Side-chain replacements in a nanobody modelled against a HicB antitoxin

The target was a HicB family antitoxin from Bacteroidota, or possibly one domain of it, and the binder was a nanobody (VHH).

Target sequence: METLRYKGFVGSIEAELKDNTLYGKVLGLDAKTMITYEGSTLSELKKDFQNGVDDYIAHCKEHNIPLHKSYSGNFNIRIPSDLHAKIAATAQSAGLSLNAFIKDTLSKAVM

Starting binder sequence: QVQLVESGGGLVQPGRSLRLSCAASGYTITFVAMAWYRQAPGKQRELVASINRYGRPNYADSVKGRFTISRDNGKNTVYLQMNSLKPEDTAVYYCNVGGSDYWGQGTQVTVSS

Residues are numbered sequentially along each chain, without an antibody numbering scheme. The target site spanned strand residues Y23 to K25 and I35 to E38, a helical face from D48 to H59, and loop residues including A31, K32 and M34. All structures were computed, and every binding outcome was a prediction drawn from them rather than a measurement. Each round modified the working design, the best one up to that point.

Round 1 made the replacement N52->T in CDR2 of the starting binder, which had no reliable pose from which to assign contacts. The predicted binding outcome, relative to that design, was a wash. The variant could not be placed reliably either, and N52 was kept.

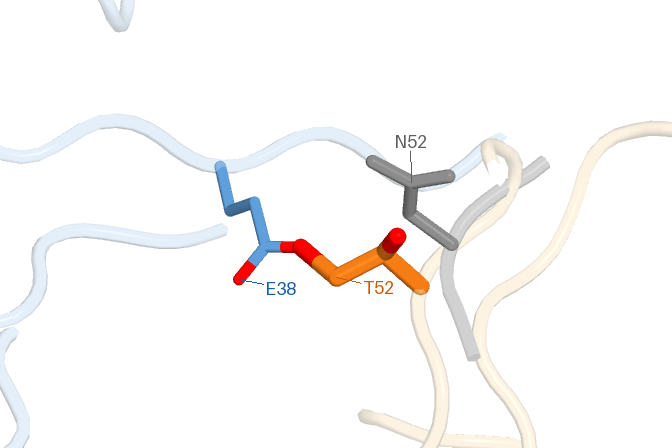
N52->T near target E38, with the old side chain gray, the new one orange and target residues blue, as in all close-ups. The close-ups each come from a single predicted structure, whose polar contacts are dashed; the text follows the consensus of the predictions, so the two can differ.

Round 2 tested Y54->G, also in CDR2, where the tyrosine's contacts were likewise undefined. Computationally, the variant bound favorably compared with the working design, and it was carried forward. G54 made no consistent contact with the target, so the benefit was probably indirect. Removing the ring may have relieved crowding, or glycine's flexible backbone may have helped the loop settle.

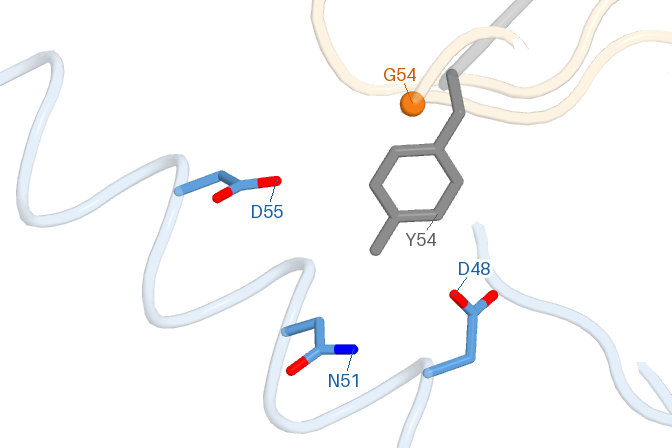
Y54->G with target D48, N51 and D55.

Round 3 introduced S100->Q in CDR3, where the serine had no persistent target contact. Binding was expected to be stronger than the working design's, and the replacement was adopted. Q100 lay against target K25, suggesting that the longer side chain reached a strand surface that serine could not.

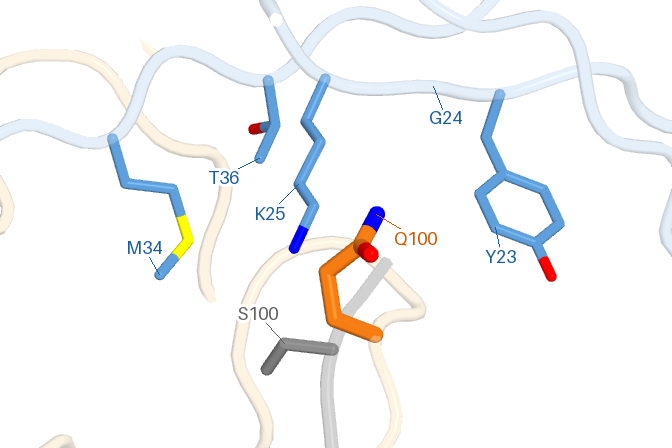
S100->Q with target Y23, K25 and T36.

Round 4 examined R53->I in CDR2. The arginine formed a salt bridge with target D48, hydrogen-bonded to the backbone of target T36 and D48, and rested on target G52. The replacement was predicted to reduce affinity sharply and was discarded. The binder no longer had a reliable pose. Isoleucine has neither charge nor side-chain hydrogen-bond donors, so it probably removed an anchor between the target's strand and helix.

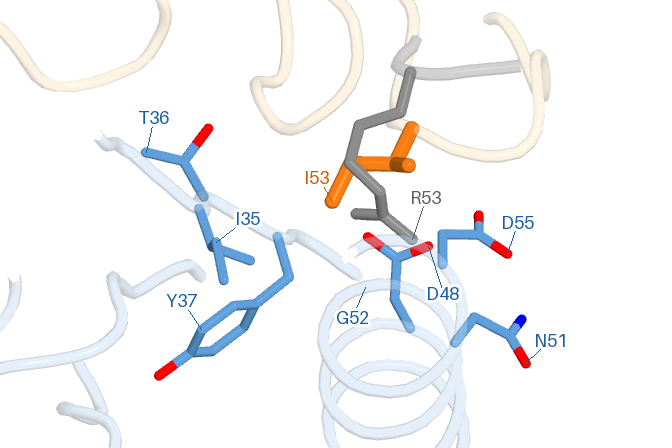
R53->I with target T36, D48, G52 and D55.

Round 5 made F31->Y in CDR1. The phenylalanine nestled against target I35, Y56 and H59, while its backbone hydrogen-bonded to that of target T36. Versus the working design, the variant was predicted to bind far worse, and F31 stayed. Tyrosine preserved these contacts and added a hydrogen bond to target H59, so the contacts did not explain the loss. The hydroxyl may have been costly to accommodate in a snug, largely nonpolar site.

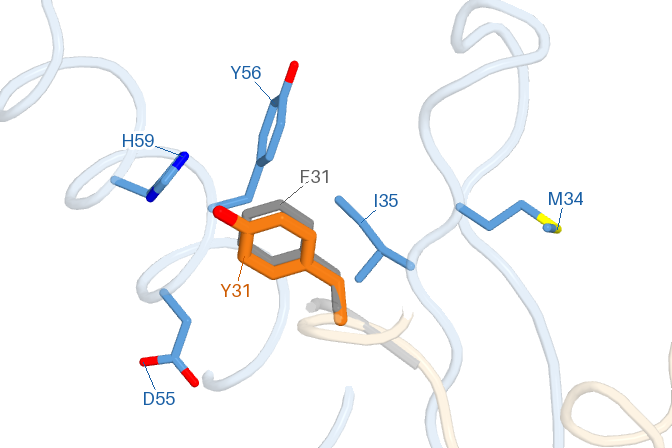
F31->Y with target I35, Y56 and H59.

Round 6 tested V32->T in CDR1, where the valine contacted target M34 and T36. The modelled association was favored over that of the working design, and T32 was carried forward. Threonine touched the same residues, leaving the gain unexplained by contacts. It keeps valine's branched shape but exchanges a methyl for a hydroxyl, which may have suited a partly polar environment.

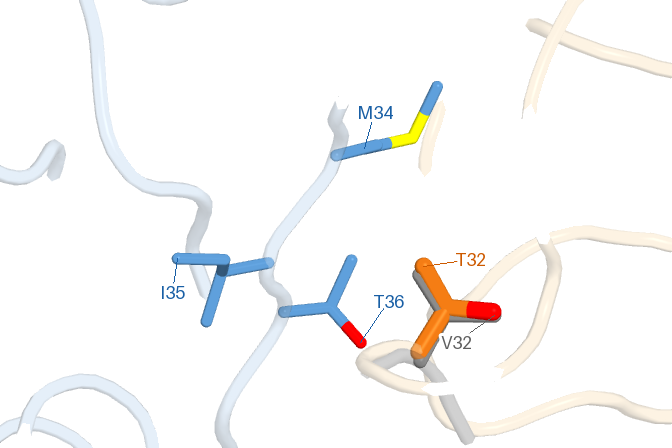
V32->T with target M34, I35 and T36.

Round 7 introduced Y102->E in CDR3, replacing a ring that lay against target M34. The predicted outcome was a large loss against the working design, and Y102 was retained. Glutamate made no lasting target contact, and binder Y27 also lost touch with target M34. The aromatic ring probably helped enclose this methionine, a role for which a charged carboxylate is poorly suited.

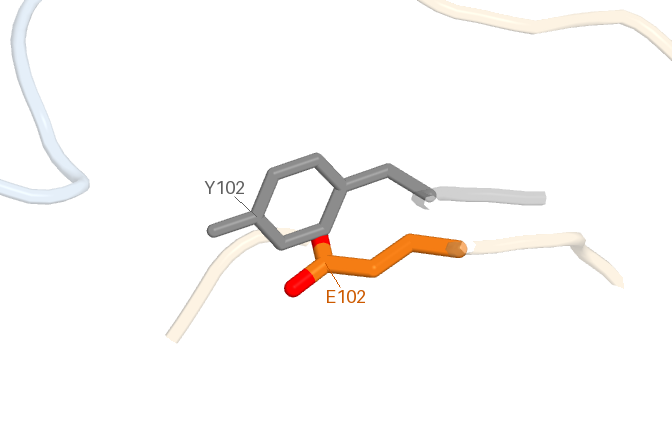
Y102->E, with the old binder laid onto the new pose and no target residue close enough to draw.

Round 8 combined Y27->R + G98->S. Y27 in CDR1 contacted target K32 and M34, while G98 in CDR3 only grazed target Y23 and T36. Computationally, the variant bound comparably to the working design, which was left unchanged. R27 kept the tyrosine's partners and hydrogen-bonded to the backbone of target A31, while S98 brushed target Y23 and E38. New contacts elsewhere included a salt bridge from binder R53 to target D55. Arginine's long aliphatic stem may have substituted for the ring, although opposing effects of the two replacements could not be excluded.

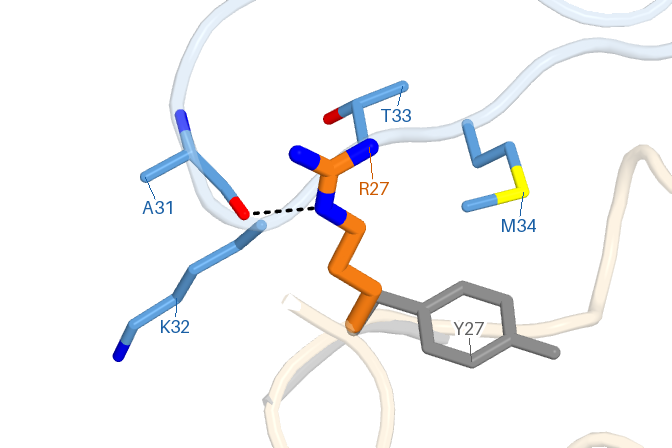
Y27->R with target A31, K32 and M34.

Round 9 tested F31->M at the position facing target I35, Y56 and H59. Binding was expected to be on par with the working design's, so F31 remained. Methionine preserved these contacts and the backbone bond to target T36. It also touched target D55, which gained a salt bridge with binder R53. A flexible nonpolar chain apparently served as well here as the ring.

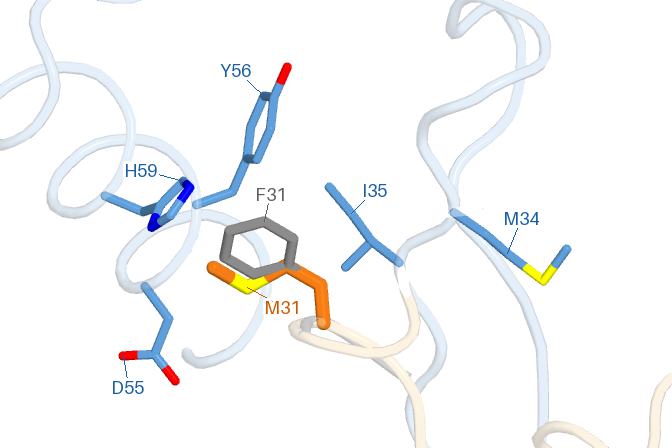
F31->M with target I35, D55, Y56 and H59.

Round 10 made V97->R in CDR3, where the valine touched target M34. The change was predicted to reduce affinity and was dropped. R97 still reached target M34, but binder Y27 and Y102 lost contact with it, and binder T32 left target T36. New contacts, including a hydrogen bond from binder T32 to the target M34 backbone, did not appear to compensate. The large charged side chain probably disturbed the packing around the methionine.

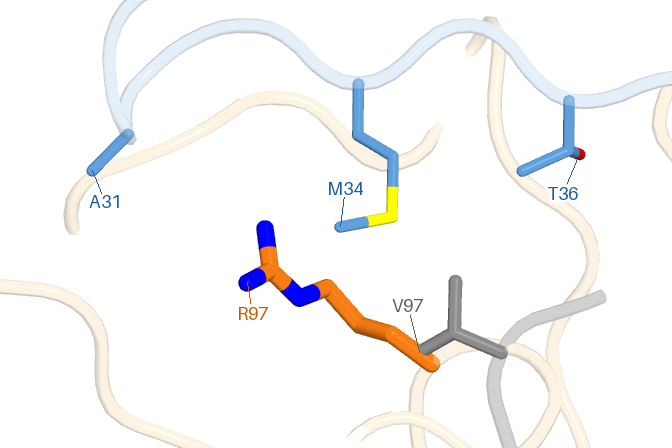
V97->R with target A31, M34 and T36.

Round 11 examined R53->L, replacing the arginine that paired with target D48 and bonded to the target backbone. Versus the working design, the variant was predicted to bind far worse, and it was rejected. Leucine lay against target T36 and D48 and bonded to the latter through its own backbone, but the salt bridge was gone. Binder A33 gained contacts along target T36 to E38, while binder Y27 and Q100 lost target K32 and K25, respectively. Nonpolar contact seemed a poor substitute for arginine's polar network.

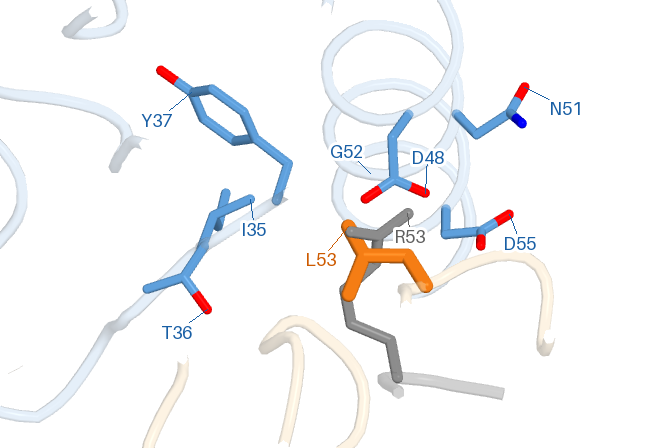
R53->L with target T36, Y37 and D48.

Round 12 introduced G26->R in CDR1, where the glycine made only glancing contact with target A31 and K32. The modelled association was on par with that of the working design, and G26 was kept. Arginine touched the same residues just as lightly, suggesting that its side chain pointed mostly into solvent.

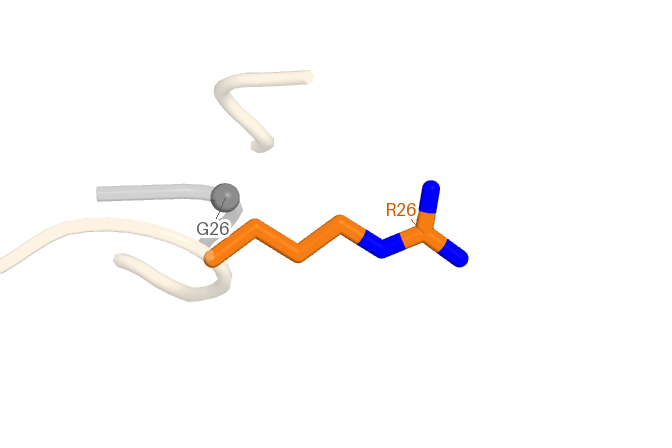
G26->R, with no target residue close enough to draw.

Round 13 combined T32->V + G98->A. The threonine contacted target M34 and T36, and the glycine skimmed target Y23 and T36. The predicted outcome was a loss relative to the working design, and neither replacement was kept. V32 retained the threonine's partners, while A98 had no consistent contact. The result agreed with the preference for threonine in round 6, but the alanine could also have contributed.

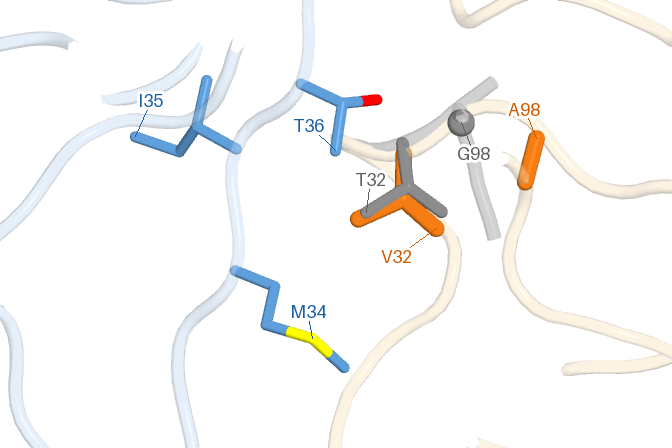
T32->V + G98->A with target M34, I35 and T36.

Round 14 paired Y27->L + G98->A, altering the ring against target K32 and M34 and the glycine near target Y23 and T36. Computationally, the variant bound unfavorably compared with the working design and was set aside. L27 touched target T33 and M34 but not K32, and A98 again lacked a steady partner. The loss came despite new polar links from binder N52 to target E38 and from binder R53 to target D55. G98->A was common to this round and the previous one, but it was never tested alone, so its share remained uncertain.

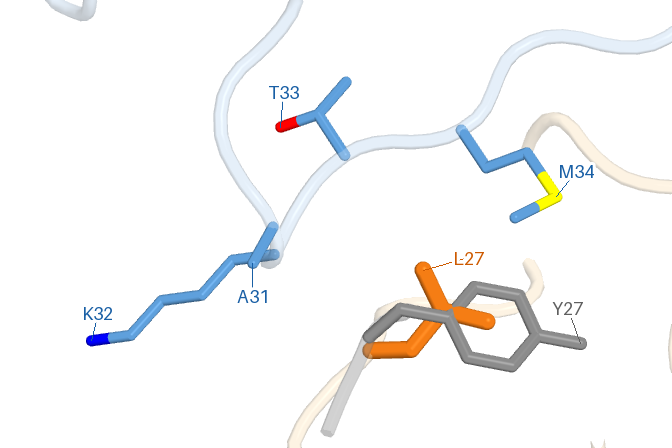
Y27->L with target K32, T33 and M34.

Round 15 tested Q100->W, replacing the glutamine that rested on target K25. Binding was expected to be on par with the working design's, and Q100 stayed. Tryptophan spread across target E14, Y23, G24 and K25. The wider footprint may have been offset by the cost of shielding charged residues from water.

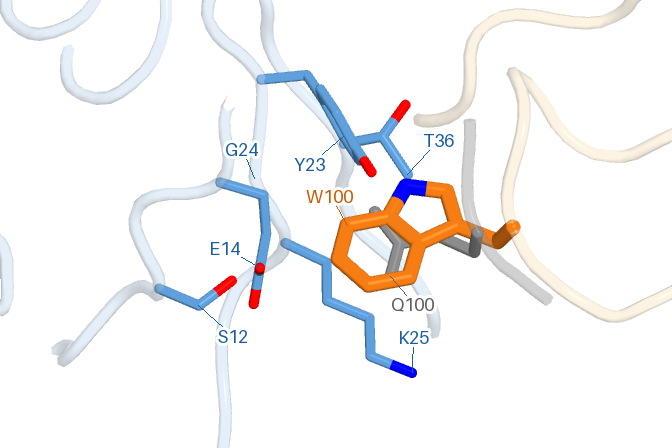
Q100->W with target E14, Y23, G24 and K25.

Round 16 combined F31->W + G99->V. F31 sat against target I35, Y56 and H59, and G99 in CDR3 lightly touched target Y23. The pair was predicted to reduce affinity greatly and was discarded. W31 kept the phenylalanine's contacts and reached target T33, and V99 pressed against target Y23, but binder V97 lost target M34. An oversized ring would fit the earlier results at position 31, although valine could equally have strained a loop that needed glycine.

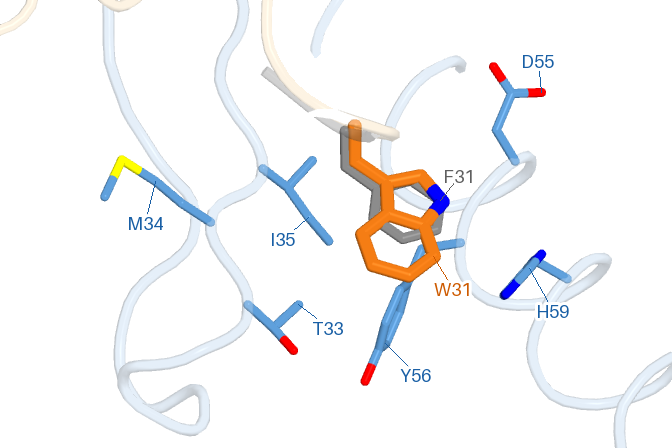
F31->W with target T33, I35, Y56 and H59.

Round 17 made R53->Y, exchanging the arginine held by target D48 and the backbone of target T36. Versus the working design, the variant was predicted to bind far worse, and R53 was retained. As with isoleucine, no reliable pose emerged. Tyrosine's bulk and hydroxyl apparently could not replace a positive group able to donate hydrogen bonds in several directions.

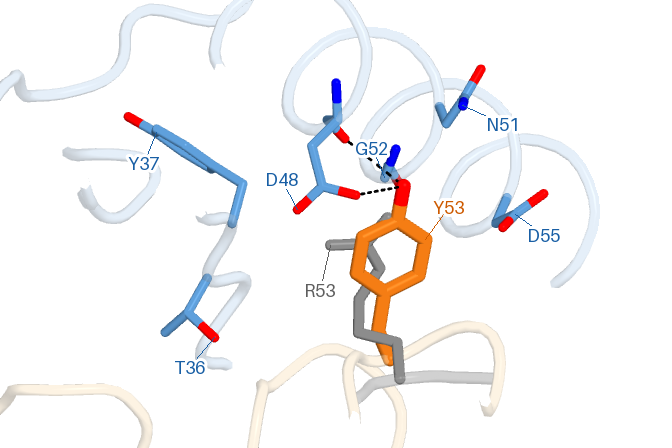
R53->Y with target T36, D48 and D55.

Round 18 combined A33->G + G98->K. A33 in CDR1 hydrogen-bonded through its backbone to target T36, and G98 lay at the fringe of target Y23 and T36. The modelled association was favored over that of the working design, and both replacements were carried forward. G33 kept the backbone bond, while K98 lay against target Y23 and E38 and formed a salt bridge with the latter. Binder R53 also paired with target D55 and binder Q100 reached target T36, although binder V97 left target M34. The lysine's charge pairing was a plausible source of the gain, but neither replacement was tested alone.

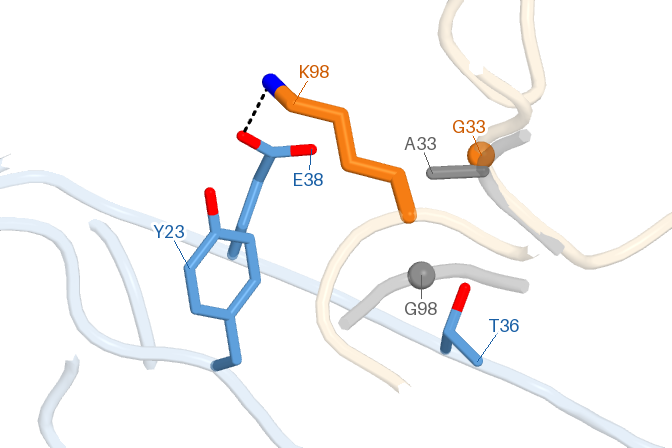
A33->G + G98->K with target Y23, T36 and E38.

Round 19 tested Q100->Y, where the glutamine now contacted target K25 and T36. The predicted outcome was a large loss against the working design, and Q100 was kept. Tyrosine retained both partners and added target M34, and the binder G99 backbone bonded to target K25. However, binder T28 lost its backbone hydrogen bond with target K32, and binder K98 no longer packed against target Y23 and E38. The ring may have shifted the pose, but bulk alone was an insufficient explanation, since tryptophan had been tolerated in an earlier working design.

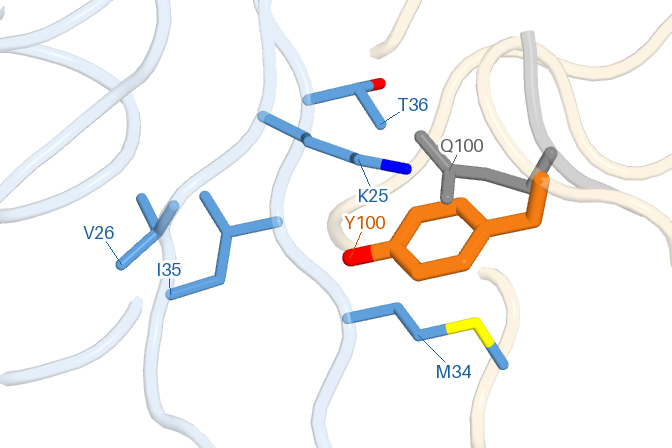
Q100->Y with target K25, M34 and T36, with the old binder laid onto the new pose.

The best design overall was that of round 18, carrying V32->T + A33->G + Y54->G + G98->K + S100->Q. It was predicted to bind far better than the starting binder, and its interface was modelled with confidence.

Final binder sequence: QVQLVESGGGLVQPGRSLRLSCAASGYTITFTGMAWYRQAPGKQRELVASINRGGRPNYADSVKGRFTISRDNGKNTVYLQMNSLKPEDTAVYYCNVKGQDYWGQGTQVTVSS

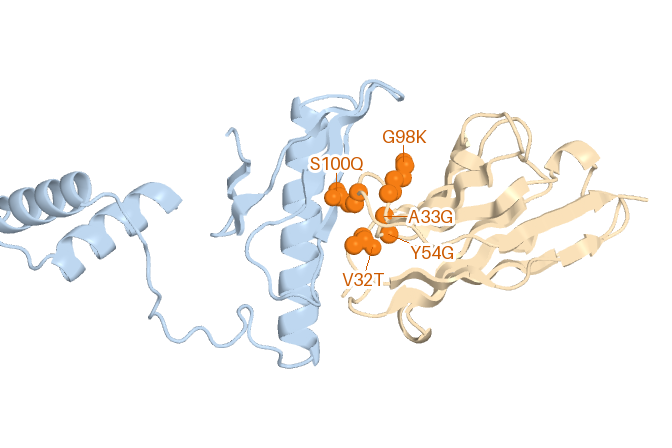
The whole final complex, with the target pale blue, the binder pale orange and side chains that differ from the start shown as orange spheres.

Taken together, the predictions favored a binder with arginine at position 53, pairing with target D48 and D55 and bonding to the target backbone. At binder position 31 they favored a nonpolar side chain, phenylalanine or methionine, against target I35, Y56 and H59. Binder Y27, T32 and Y102 surrounded target M34, with threonine preferred to valine at 32, while the backbone at binder positions 28, 31 and 33 secured CDR1 to target K32 and T36. The predictions also favored glycine at binder position 54, glutamine at 100 beside target K25 and, as a pair, glycine at 33 with lysine at 98 facing target E38.

The predictions argued against uncharged substitutes for binder R53, tyrosine at 31 or 100, and charged replacements at 97 or 102 beside the target methionine. Additional contacts alone were a poor guide, since several variants gained them and were still predicted to bind more weakly.